# Optimizing a minibinder against Hcp

The target is the type VI secretion system tube protein Hcp, possibly a single domain of it.

Target sequence: MANDMFLKIDGIEGESLDSTHTNEIELLTLDWGMSQGASMHAGTGGGAGKVSVDDLVFTHSVDKASPILMQVCMSGKHIPKAVLTVRKAGEKPLEFYKVTMTDVMVTNVQPSGSNSGGGLIETVGLAFSKVKIEYQPQGADGSAKGGAIVTEYDIKANKKV

Starting binder sequence: RELRIRFHFAAADGIDPNDPAEVRAYMQAVIDARHERKGDTSDYPYIVEFLINGKFWYAVVRNGEPPEILKQEAADTFEEVQAAGLKAWEELS

A model of the two together, with the target as the first chain:
């Protein structure tokens, strides 16, 4: 079963027909990362190095959101919120990963063609000032196991919220 | 020493997420594309946590031309793949 990935960006509609994510942007891929240069073996405690959080990069099939994403990128407009949802598809669907981004900018929009004839695919980068990550642990049968684990981080201030 | 973790989630039609060779080729393509974009020159290996068509994989990657996957394994949950990836990274770095 494939995963479903949806992105809801304030004021920007995609073309999802999903009953719980209607008009969100359906994603094909998501690439994101972070790093910290501080040594955990320094032995002095506190004062870990600054965390570097990369732009969140996604791809989607070009849809009605595409020209608006380009317009926002060109203008540098800040968007209040974007919410990424990742759902494990199947008989017991589970939304196991959610990323809420605050104070969002569209930093990059790169459309490209597909050799498969499936239409244009677009790569989009998002930067944000604050992020909340919610993860739902999964039991052996694929259902939710316990409560969601939540972490929220203010990137601009380099601290946990 | 620098811990770097990346995440790559994909609905990648045509890839069997349980076939190690197909998965390795996909992971290598993703890693190569990122390397070309970023120009990363760090001497330390890094971790990529993948979710490909419902299956988690990790790769521990060494920079190079091209970047090299030093170790990869599948896991059933996000928590398991993160723990296994970190353990592999510690052993290889």
């Amino acid at each position: 079963m494939a995963n479903d990935m949806f992105l809801k960006i304030d004021g920007i509609e995609g073309e999802s027909l999903d009953s719980t994510h209607t008009n969100e942007i359906e994603l094909l891929t998501l690439d994101w990362g972070m790093s910290q240069g501080a040594s955990m073996h320094a032995g002095t405690g506190g004062g870990a190095g600054k965390v570097s959080v990369d732009d969140l990069v996604f791809t989607h099939s070009v849809d009605k959101a595409s020209p608006i994403l380009m317009q926002v990128c060109m203008s540098g407009k800040h968007i209040p919120k974007a919410v990424l949802t990742v759902r494990k598809a199947g008989e017991k669907p589970l939304e196991f990963y959610k990323v809420t981004m605050t104070d969002v900018m569209v930093t990059n929009v790169q459309p490209s063609g597909s050799n498969s004839g499936g239409g244009l695919i677009e790569t989009v980068g998002l930067a944000f000032s604050k992020v909340k990550i919610e993860y739902q642990p999964q039991g052996a049968d694929g259902s939710a196991k316990g409560g969601a684990i939540v972490t929220e981080y203010d990137i601009k201030a380099n601290k946990k919220v | 020493r620098e811990l770097r973790i990346r995440f790559h989630f994909a609905a990648a039609d045509g890839i069997d997420p349980n076939d190690p060779a197909e998965v390795r080729a996909y992971m290598q393509a993703v890693i190569d594309a990122r390397h070309e974009r970023k120009g990363d020159t760090s001497d330390y290996p890094y971790i990529v946590e993948f979710l490909i068509n419902g299956k988690f994989w990790y790769a521990v990657v060494r920079n190079g031309e091209p970047p090299e996957i030093l170790k990869q394994e599948a896991a059933d949950t996000f928590e398991e793949v993160q723990a296994a990836g970190l353990k592999a990274w510690e052993e290889l770095s």

Everything here, the structures as well as the binding outcomes, comes from computation; nothing was measured.

1. Trial 1 makes the substitution His8Asp. His8 sits on the binder's first strand, where it rests against the target's Thr29 and hydrogen-bonds Asp31. The variant ranks far lower than the template, which stays unchanged. The binder is no longer placed confidently on the target, so there are no new contacts to read. A likely reason is charge: Asp8 would bring a second negative group up to the target's Asp31.

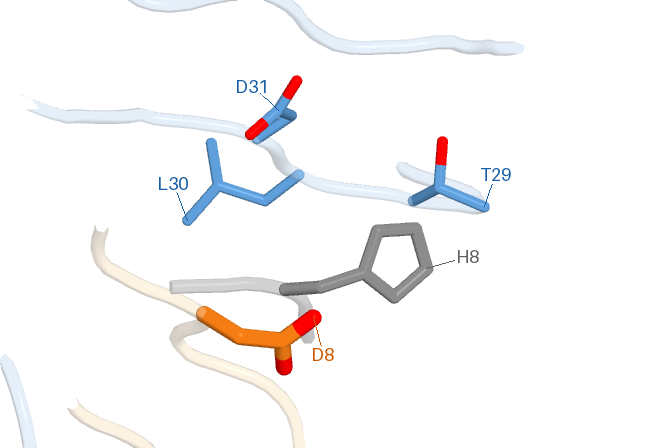
Close-up of His8Asp, with the old side chain in gray, the new one in orange and the target's Thr29, Leu30 and Asp31 in blue. Here and below, any dashes link polar atoms that lie close in one sampled model; the description keeps to bonds found in a majority of the models.

2. Trial 2 combines Glu2Ser/His8Tyr/Phe9His, all on the first strand. Glu2 only grazes the target's Ser35, Gln36 and Gly37; His8 contacts Thr29 and Asp31; Phe9 pairs with Leu30 through its backbone while its ring lies against Leu30, Val86 and Tyr97. Together the substitutions are computed to be highly unfavorable, and the template is kept. The predicted complex loses its defined arrangement. His9 is more polar than Phe9 and may suit this greasy patch poorly, but the trial cannot separate the three changes.

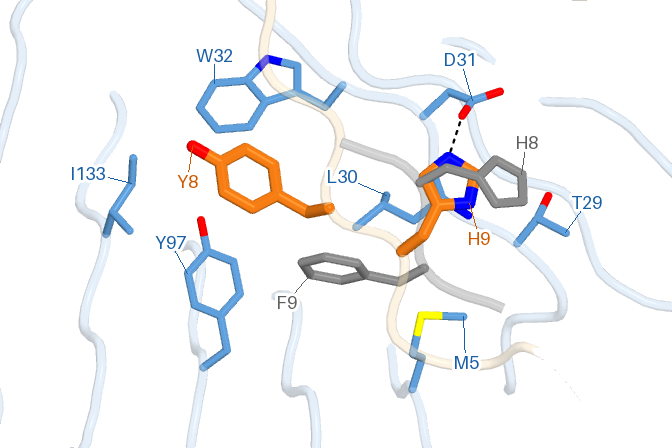
Close-up of His8Tyr and Phe9His, with the target's Met5, Thr29, Leu30, Asp31, Trp32, Tyr97 and Ile133.

3. Trial 3 is Arg6Ile. On the first strand, Arg6 forms salt bridges with the target's Asp31 and Asp54 and lies against Trp32 and Gly33. The variant ranks about level with the template and is not carried forward. Ile6 makes only light contact with Asp31, Trp32 and Gly33. Meanwhile the binder's Arg34 gains a salt bridge with Asp31, which may make up for some of the lost charge pairing.

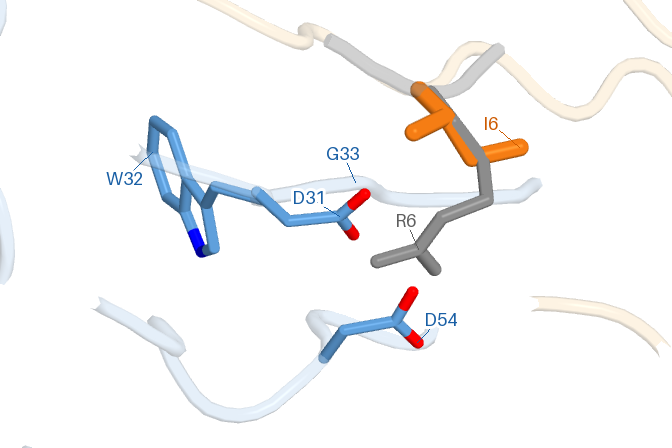
Close-up of Arg6Ile, with the target's Asp31, Trp32, Gly33 and Asp54.

4. Trial 4 is Ala11Ser, in the loop after the first strand. Ala11 pairs backbone to backbone with the target's Leu28. The variant ranks higher and becomes the template. Ser11 keeps that pairing, and its side chain adds a hydrogen bond to the backbone of the target's Asn3. The new hydroxyl, which alanine lacks, probably accounts for the gain. Glu79, on the second helix, also gains a backbone hydrogen bond to Tyr135.

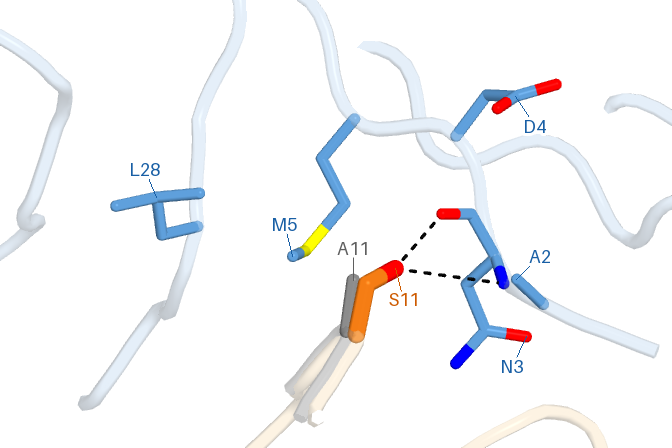
Close-up of Ala11Ser, with the target's Ala2, Asn3, Asp4, Met5 and Leu28.

5. Trial 5 joins Leu3Ala/Phe9Met/Glu79Val. Leu3 pairs with the target's Gln36 through its backbone, Phe9 pairs with Leu30 and covers Leu30, Val86 and Tyr97, and Glu79 makes its backbone hydrogen bond to Tyr135. The combination ranks far lower, so the template stands. No dependable placement on the target remains. Met9 is hydrophobic but lacks the aromatic ring of Phe9, which may matter beside Tyr97; the other two substitutions could be equally responsible.

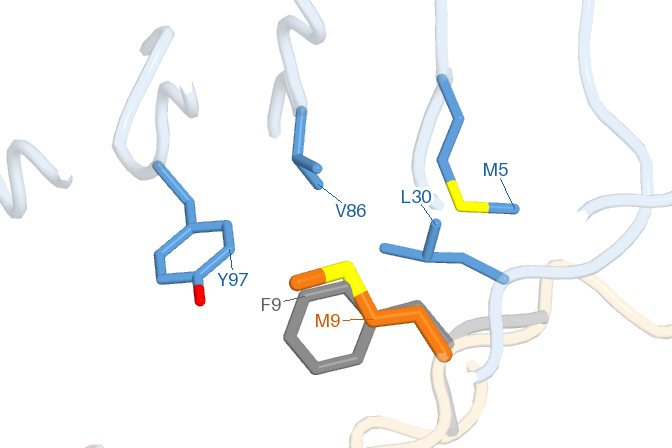
Close-up of Phe9Met, with the target's Met5, Leu30, Val86 and Tyr97.

6. Trial 6 pairs Arg6Asn/Glu79Asp. Arg6 holds salt bridges with the target's Asp31 and Asp54 and touches Gly33; Glu79 hydrogen-bonds Tyr135 through its backbone. The pair is computed to be favorable, and both substitutions enter the template. Asn6 has only slight contact with Trp32, Gly33, Met34 and Asp54, while Asp79 hydrogen-bonds Tyr135 and lies against it. The binder's Arg4 and Arg34 now both form salt bridges with Asp54, which may cover for the missing Arg6. Which substitution helps is not resolved.

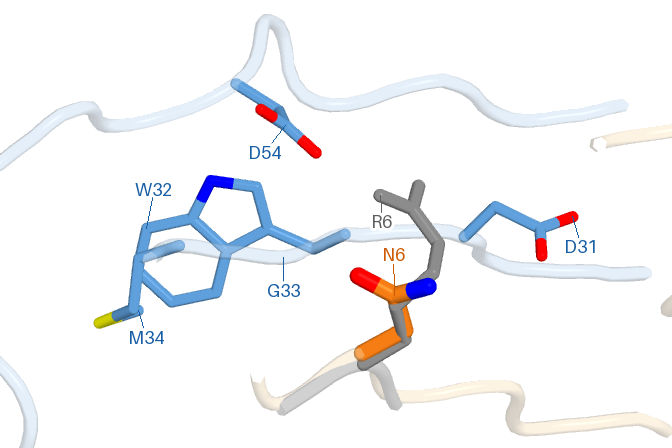
Close-up of Arg6Asn, with the target's Asp31, Trp32, Gly33, Met34 and Asp54.

7. Trial 7 is Phe78Leu, on the second helix, where Phe78 nestles against the target's Tyr97 and Tyr135. The ranking hardly moves, and the template stays as it is. Leu78 reaches the same two tyrosines, which suggests that a hydrophobic side chain of either shape can serve here. Elsewhere, Arg37 gains a salt bridge with Asp31, while backbone hydrogen bonds from Ala10 and Gly54 to Asn3, and from Asp76 to Lys88, disappear.

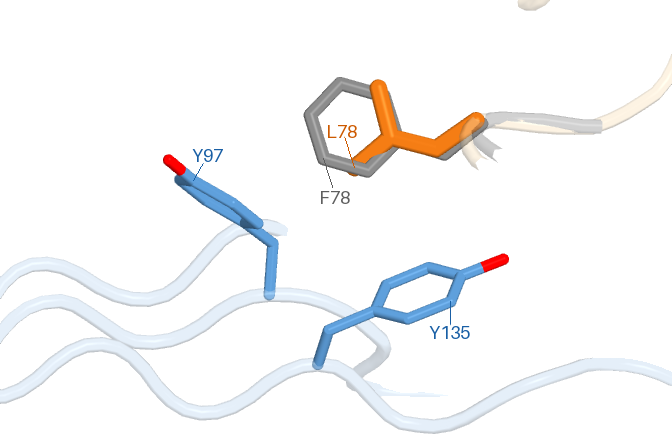
Close-up of Phe78Leu, with the target's Tyr97 and Tyr135.

8. Trial 8 combines Pro66Lys/Gln82Leu, the first in a loop and the second on the second helix. Neither original residue has a steady contact with the target. The result is a near tie with the template, which is retained. Lys66 and Leu82 also stay clear of the target, in keeping with the small effect. Contacts shift elsewhere: Arg37 gains a salt bridge with Asp31, while Arg4 loses its own with Asp54.

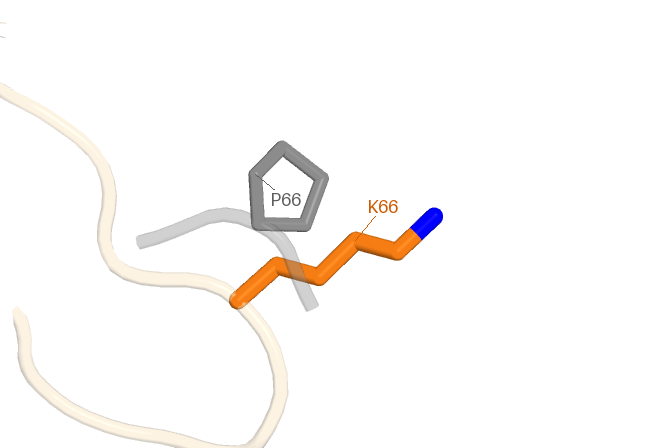
Close-up of Pro66Lys; no target residue is close enough to be drawn.

9. Trial 9 brings together Asp13Thr/Phe78Leu/Gln82Leu. Asp13, in a loop, and Gln82 have no steady target contact; Phe78 lies against the target's Tyr97 and Tyr135. The trio ranks higher than the template and replaces it. Leu78 keeps both tyrosines, and Thr13 and Leu82 touch nothing on the target. Phe9 now also reaches Met5, and the side chain of Ser11 trades the backbone of Asn3 for those of Leu27 and Leu28. Phe78Leu alone made little difference in trial 7, so the gain may come from Asp13Thr or from the combination; the contacts do not settle it.

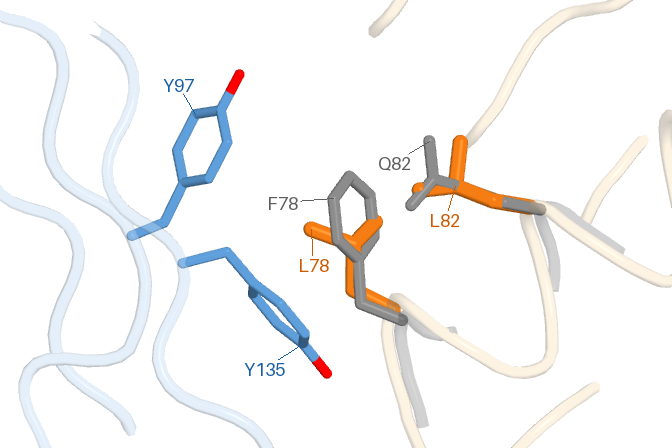
Close-up of Phe78Leu and Gln82Leu, with the target's Tyr97 and Tyr135.

10. Trial 10 is Gln72Phe/Asp79Glu. Gln72, on the fourth strand, has no steady contact with the target; Asp79 hydrogen-bonds Tyr135 through its backbone and rests against it. The pair ranks lower, and the template holds. Glu79 reproduces the contacts of Asp79, and Phe72 still meets no target residue. However, Arg1 loses its backbone pairing with Ala38 and Arg4 its salt bridge with Asp54, which may explain part of the drop.

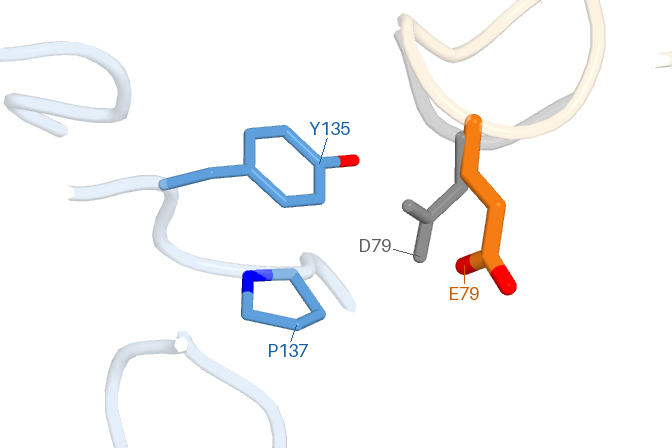
Close-up of Asp79Glu, with the target's Tyr135 and Pro137.

11. Trial 11 tests Asp79Glu alone, again replacing the residue that hydrogen-bonds and lies against the target's Tyr135. It is computed to be neutral, and the template does not change. Glu79 keeps both interactions, as expected if the backbone supplies the hydrogen bond and the charge is the same. This points to Phe72 as the likelier source of the drop in trial 10.

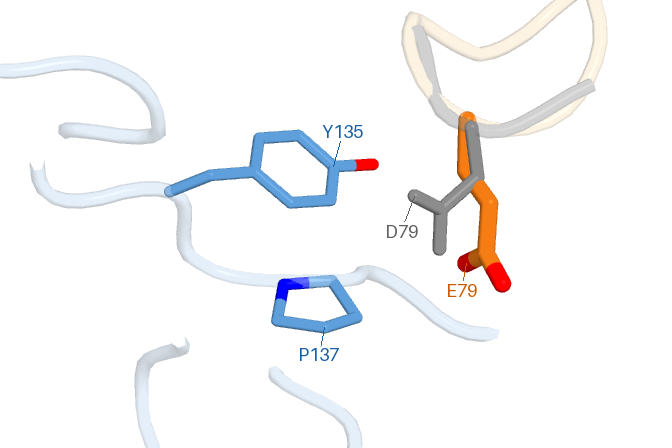
Close-up of Asp79Glu on its own, with the target's Tyr135 and Pro137.

12. Trial 12 pairs Arg1Lys/Phe56Leu. Arg1 starts the first strand and pairs with the backbone of the target's Ala38; Phe56, on the third strand, lies against Phe96. The variant ranks far lower and is dropped. Neither Lys1 nor Leu56 keeps a steady target contact. Leucine is smaller than phenylalanine and not aromatic, so it may fill the space beside Phe96 less well, though the share of each substitution is unknown.

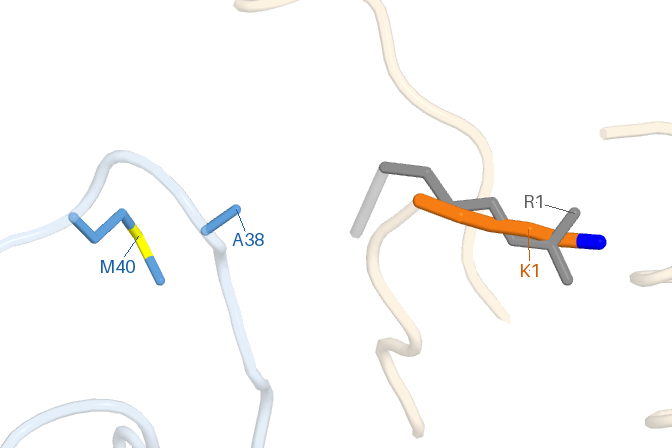
Close-up of Arg1Lys, with the target's Ala38 and Met40.

13. Trial 13 joins Asn6Gln/Phe9Tyr/Arg34Leu. Asn6 makes slight contact around the target's Trp32 and Gly33; Phe9 covers Met5, Leu30, Val86 and Tyr97; Arg34, on the first helix, forms a salt bridge with Asp54. The set is computed to be strongly unfavorable, and the template remains. Gln6 still makes only light contact, Tyr9 no longer reaches Met5 or Val86, and Leu34 touches nothing. Leu34 cannot pair with Asp54, a plausible part of the loss, even though Lys38 gains a salt bridge there.

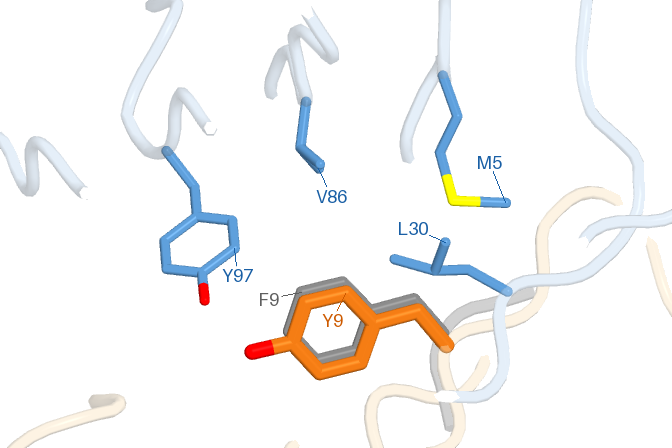
Close-up of Phe9Tyr, with the target's Met5, Leu30, Val86 and Tyr97.

14. Trial 14 is Leu78Phe/Asp79Gln, on the second helix. Leu78 touches the target's Tyr97 and Tyr135; Asp79 hydrogen-bonds Tyr135 and lies against it. The variant ranks on a par with the template, which is kept. Phe78 adds contact with Phe96, and Gln79 preserves the interactions of Asp79. With the main contacts intact, a small effect is unsurprising.

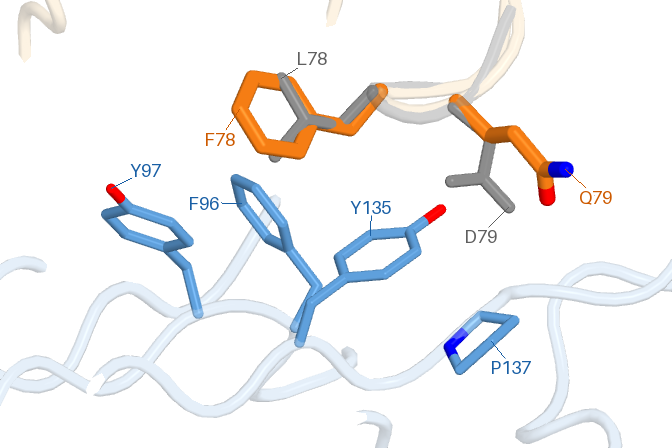
Close-up of Leu78Phe and Asp79Gln, with the target's Phe96, Tyr97, Tyr135 and Pro137.

15. Trial 15 combines Arg4Tyr/Ile5Met/His8Phe on the first strand. Arg4 forms a salt bridge with the target's Asp54 and hydrogen-bonds Ser35, Ile5 pairs with the backbone of Met34, and His8 hydrogen-bonds Asp31. The trio ranks far lower, leaving the template in place. The model finds no reliable placement. Tyr4 and Phe8 carry no positive charge to offer the target's acids, which may contribute, but the three effects are not separated.

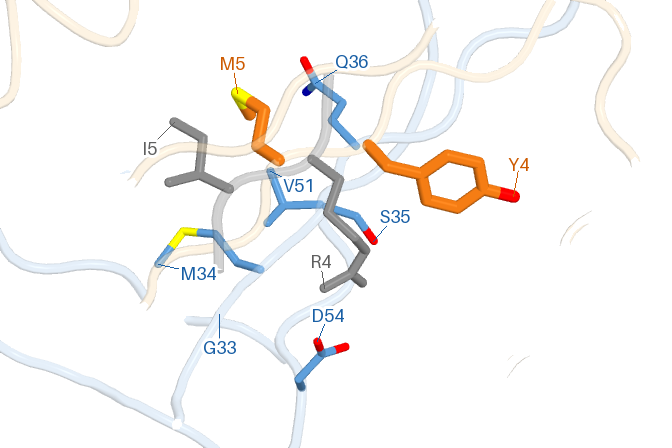
Close-up of Arg4Tyr and Ile5Met, with the target's Gly33, Met34, Ser35, Gln36, Val51 and Asp54.

16. Trial 16 is His8Tyr/Asp79Val. His8 touches the target's Thr29 and hydrogen-bonds Asp31; Asp79 hydrogen-bonds Tyr135 through its backbone. The pair is computed to be unfavorable, and the template stays. Tyr8 still lies against Thr29 and Asp31, and Val79 against Tyr135, but both hydrogen bonds are gone. Their loss probably contributes, along with that of the salt bridge between Arg34 and Asp54.

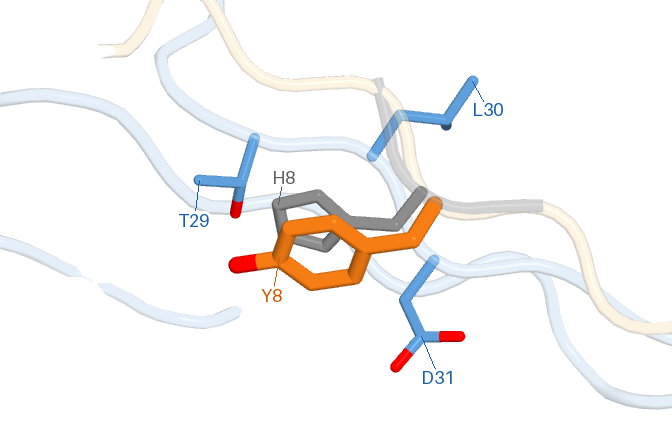
Close-up of His8Tyr, with the target's Thr29, Leu30 and Asp31.

17. Trial 17 is Ala10Pro, near the end of the first strand, where Ala10 only brushes the target's Met5, Leu28 and Thr29. The variant ranks far lower and is not adopted. The binder loses its confident placement. Proline has no backbone NH to donate and fits poorly within strands, so it probably disturbs the pairing on either side.

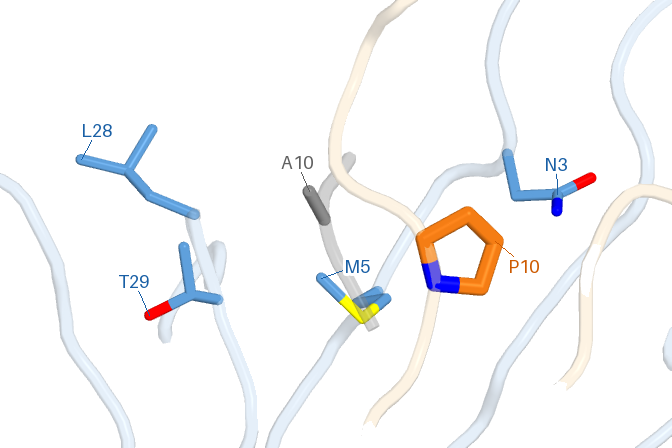
Close-up of Ala10Pro, with the target's Asn3, Met5, Leu28 and Thr29.

## The final design

The best design is the template set in trial 9. It carries Arg6Asn, Ala11Ser, Asp13Thr, Phe78Leu, Glu79Asp and Gln82Leu, and ranks far higher than the start.

Final binder sequence: RELRINFHFASATGIDPNDPAEVRAYMQAVIDARHERKGDTSDYPYIVEFLINGKFWYAVVRNGEPPEILKQEAADTLDEVLAAGLKAWEELS

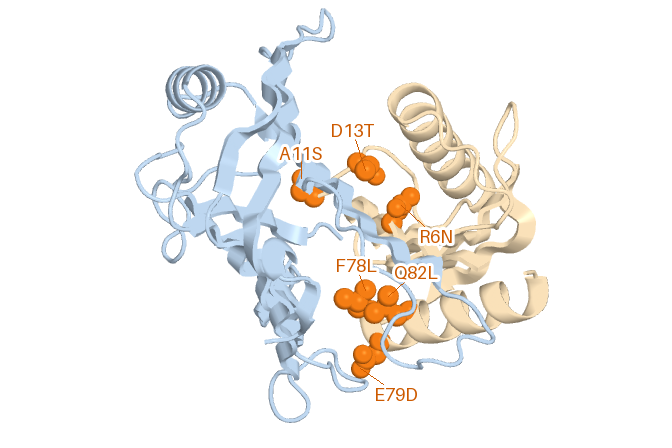
The whole final complex, with the target in pale blue, the binder in pale orange and the side chains that differ from the start as orange spheres.

## What this target wants from a binder

The predictions favor a first strand that pairs, backbone to backbone, with the target's stretch from Leu28 to Ala38. Proline at position 10 is best avoided. Position 8 favors histidine near Asp31: aspartate alone is highly unfavorable, and tyrosine and phenylalanine appear only in losing combinations. Position 9 seems to want phenylalanine against Leu30, Val86 and Tyr97, though its replacements were never tested alone.

Positive charge at positions 4 and 34 suits Asp54, again judged only from combined substitutions. Position 6 is more forgiving: isoleucine is neutral, and asparagine belongs to a favorable pair. Serine at position 11 is a clear gain by itself.

Near the target's aromatic residues, position 78 accepts leucine or phenylalanine, and position 56 probably prefers phenylalanine. At position 79, aspartate and glutamate are interchangeable, while valine appears only in losing combinations. Residues without target contact still deserve care: phenylalanine at position 72 is a likely liability, and threonine at position 13 a possible help.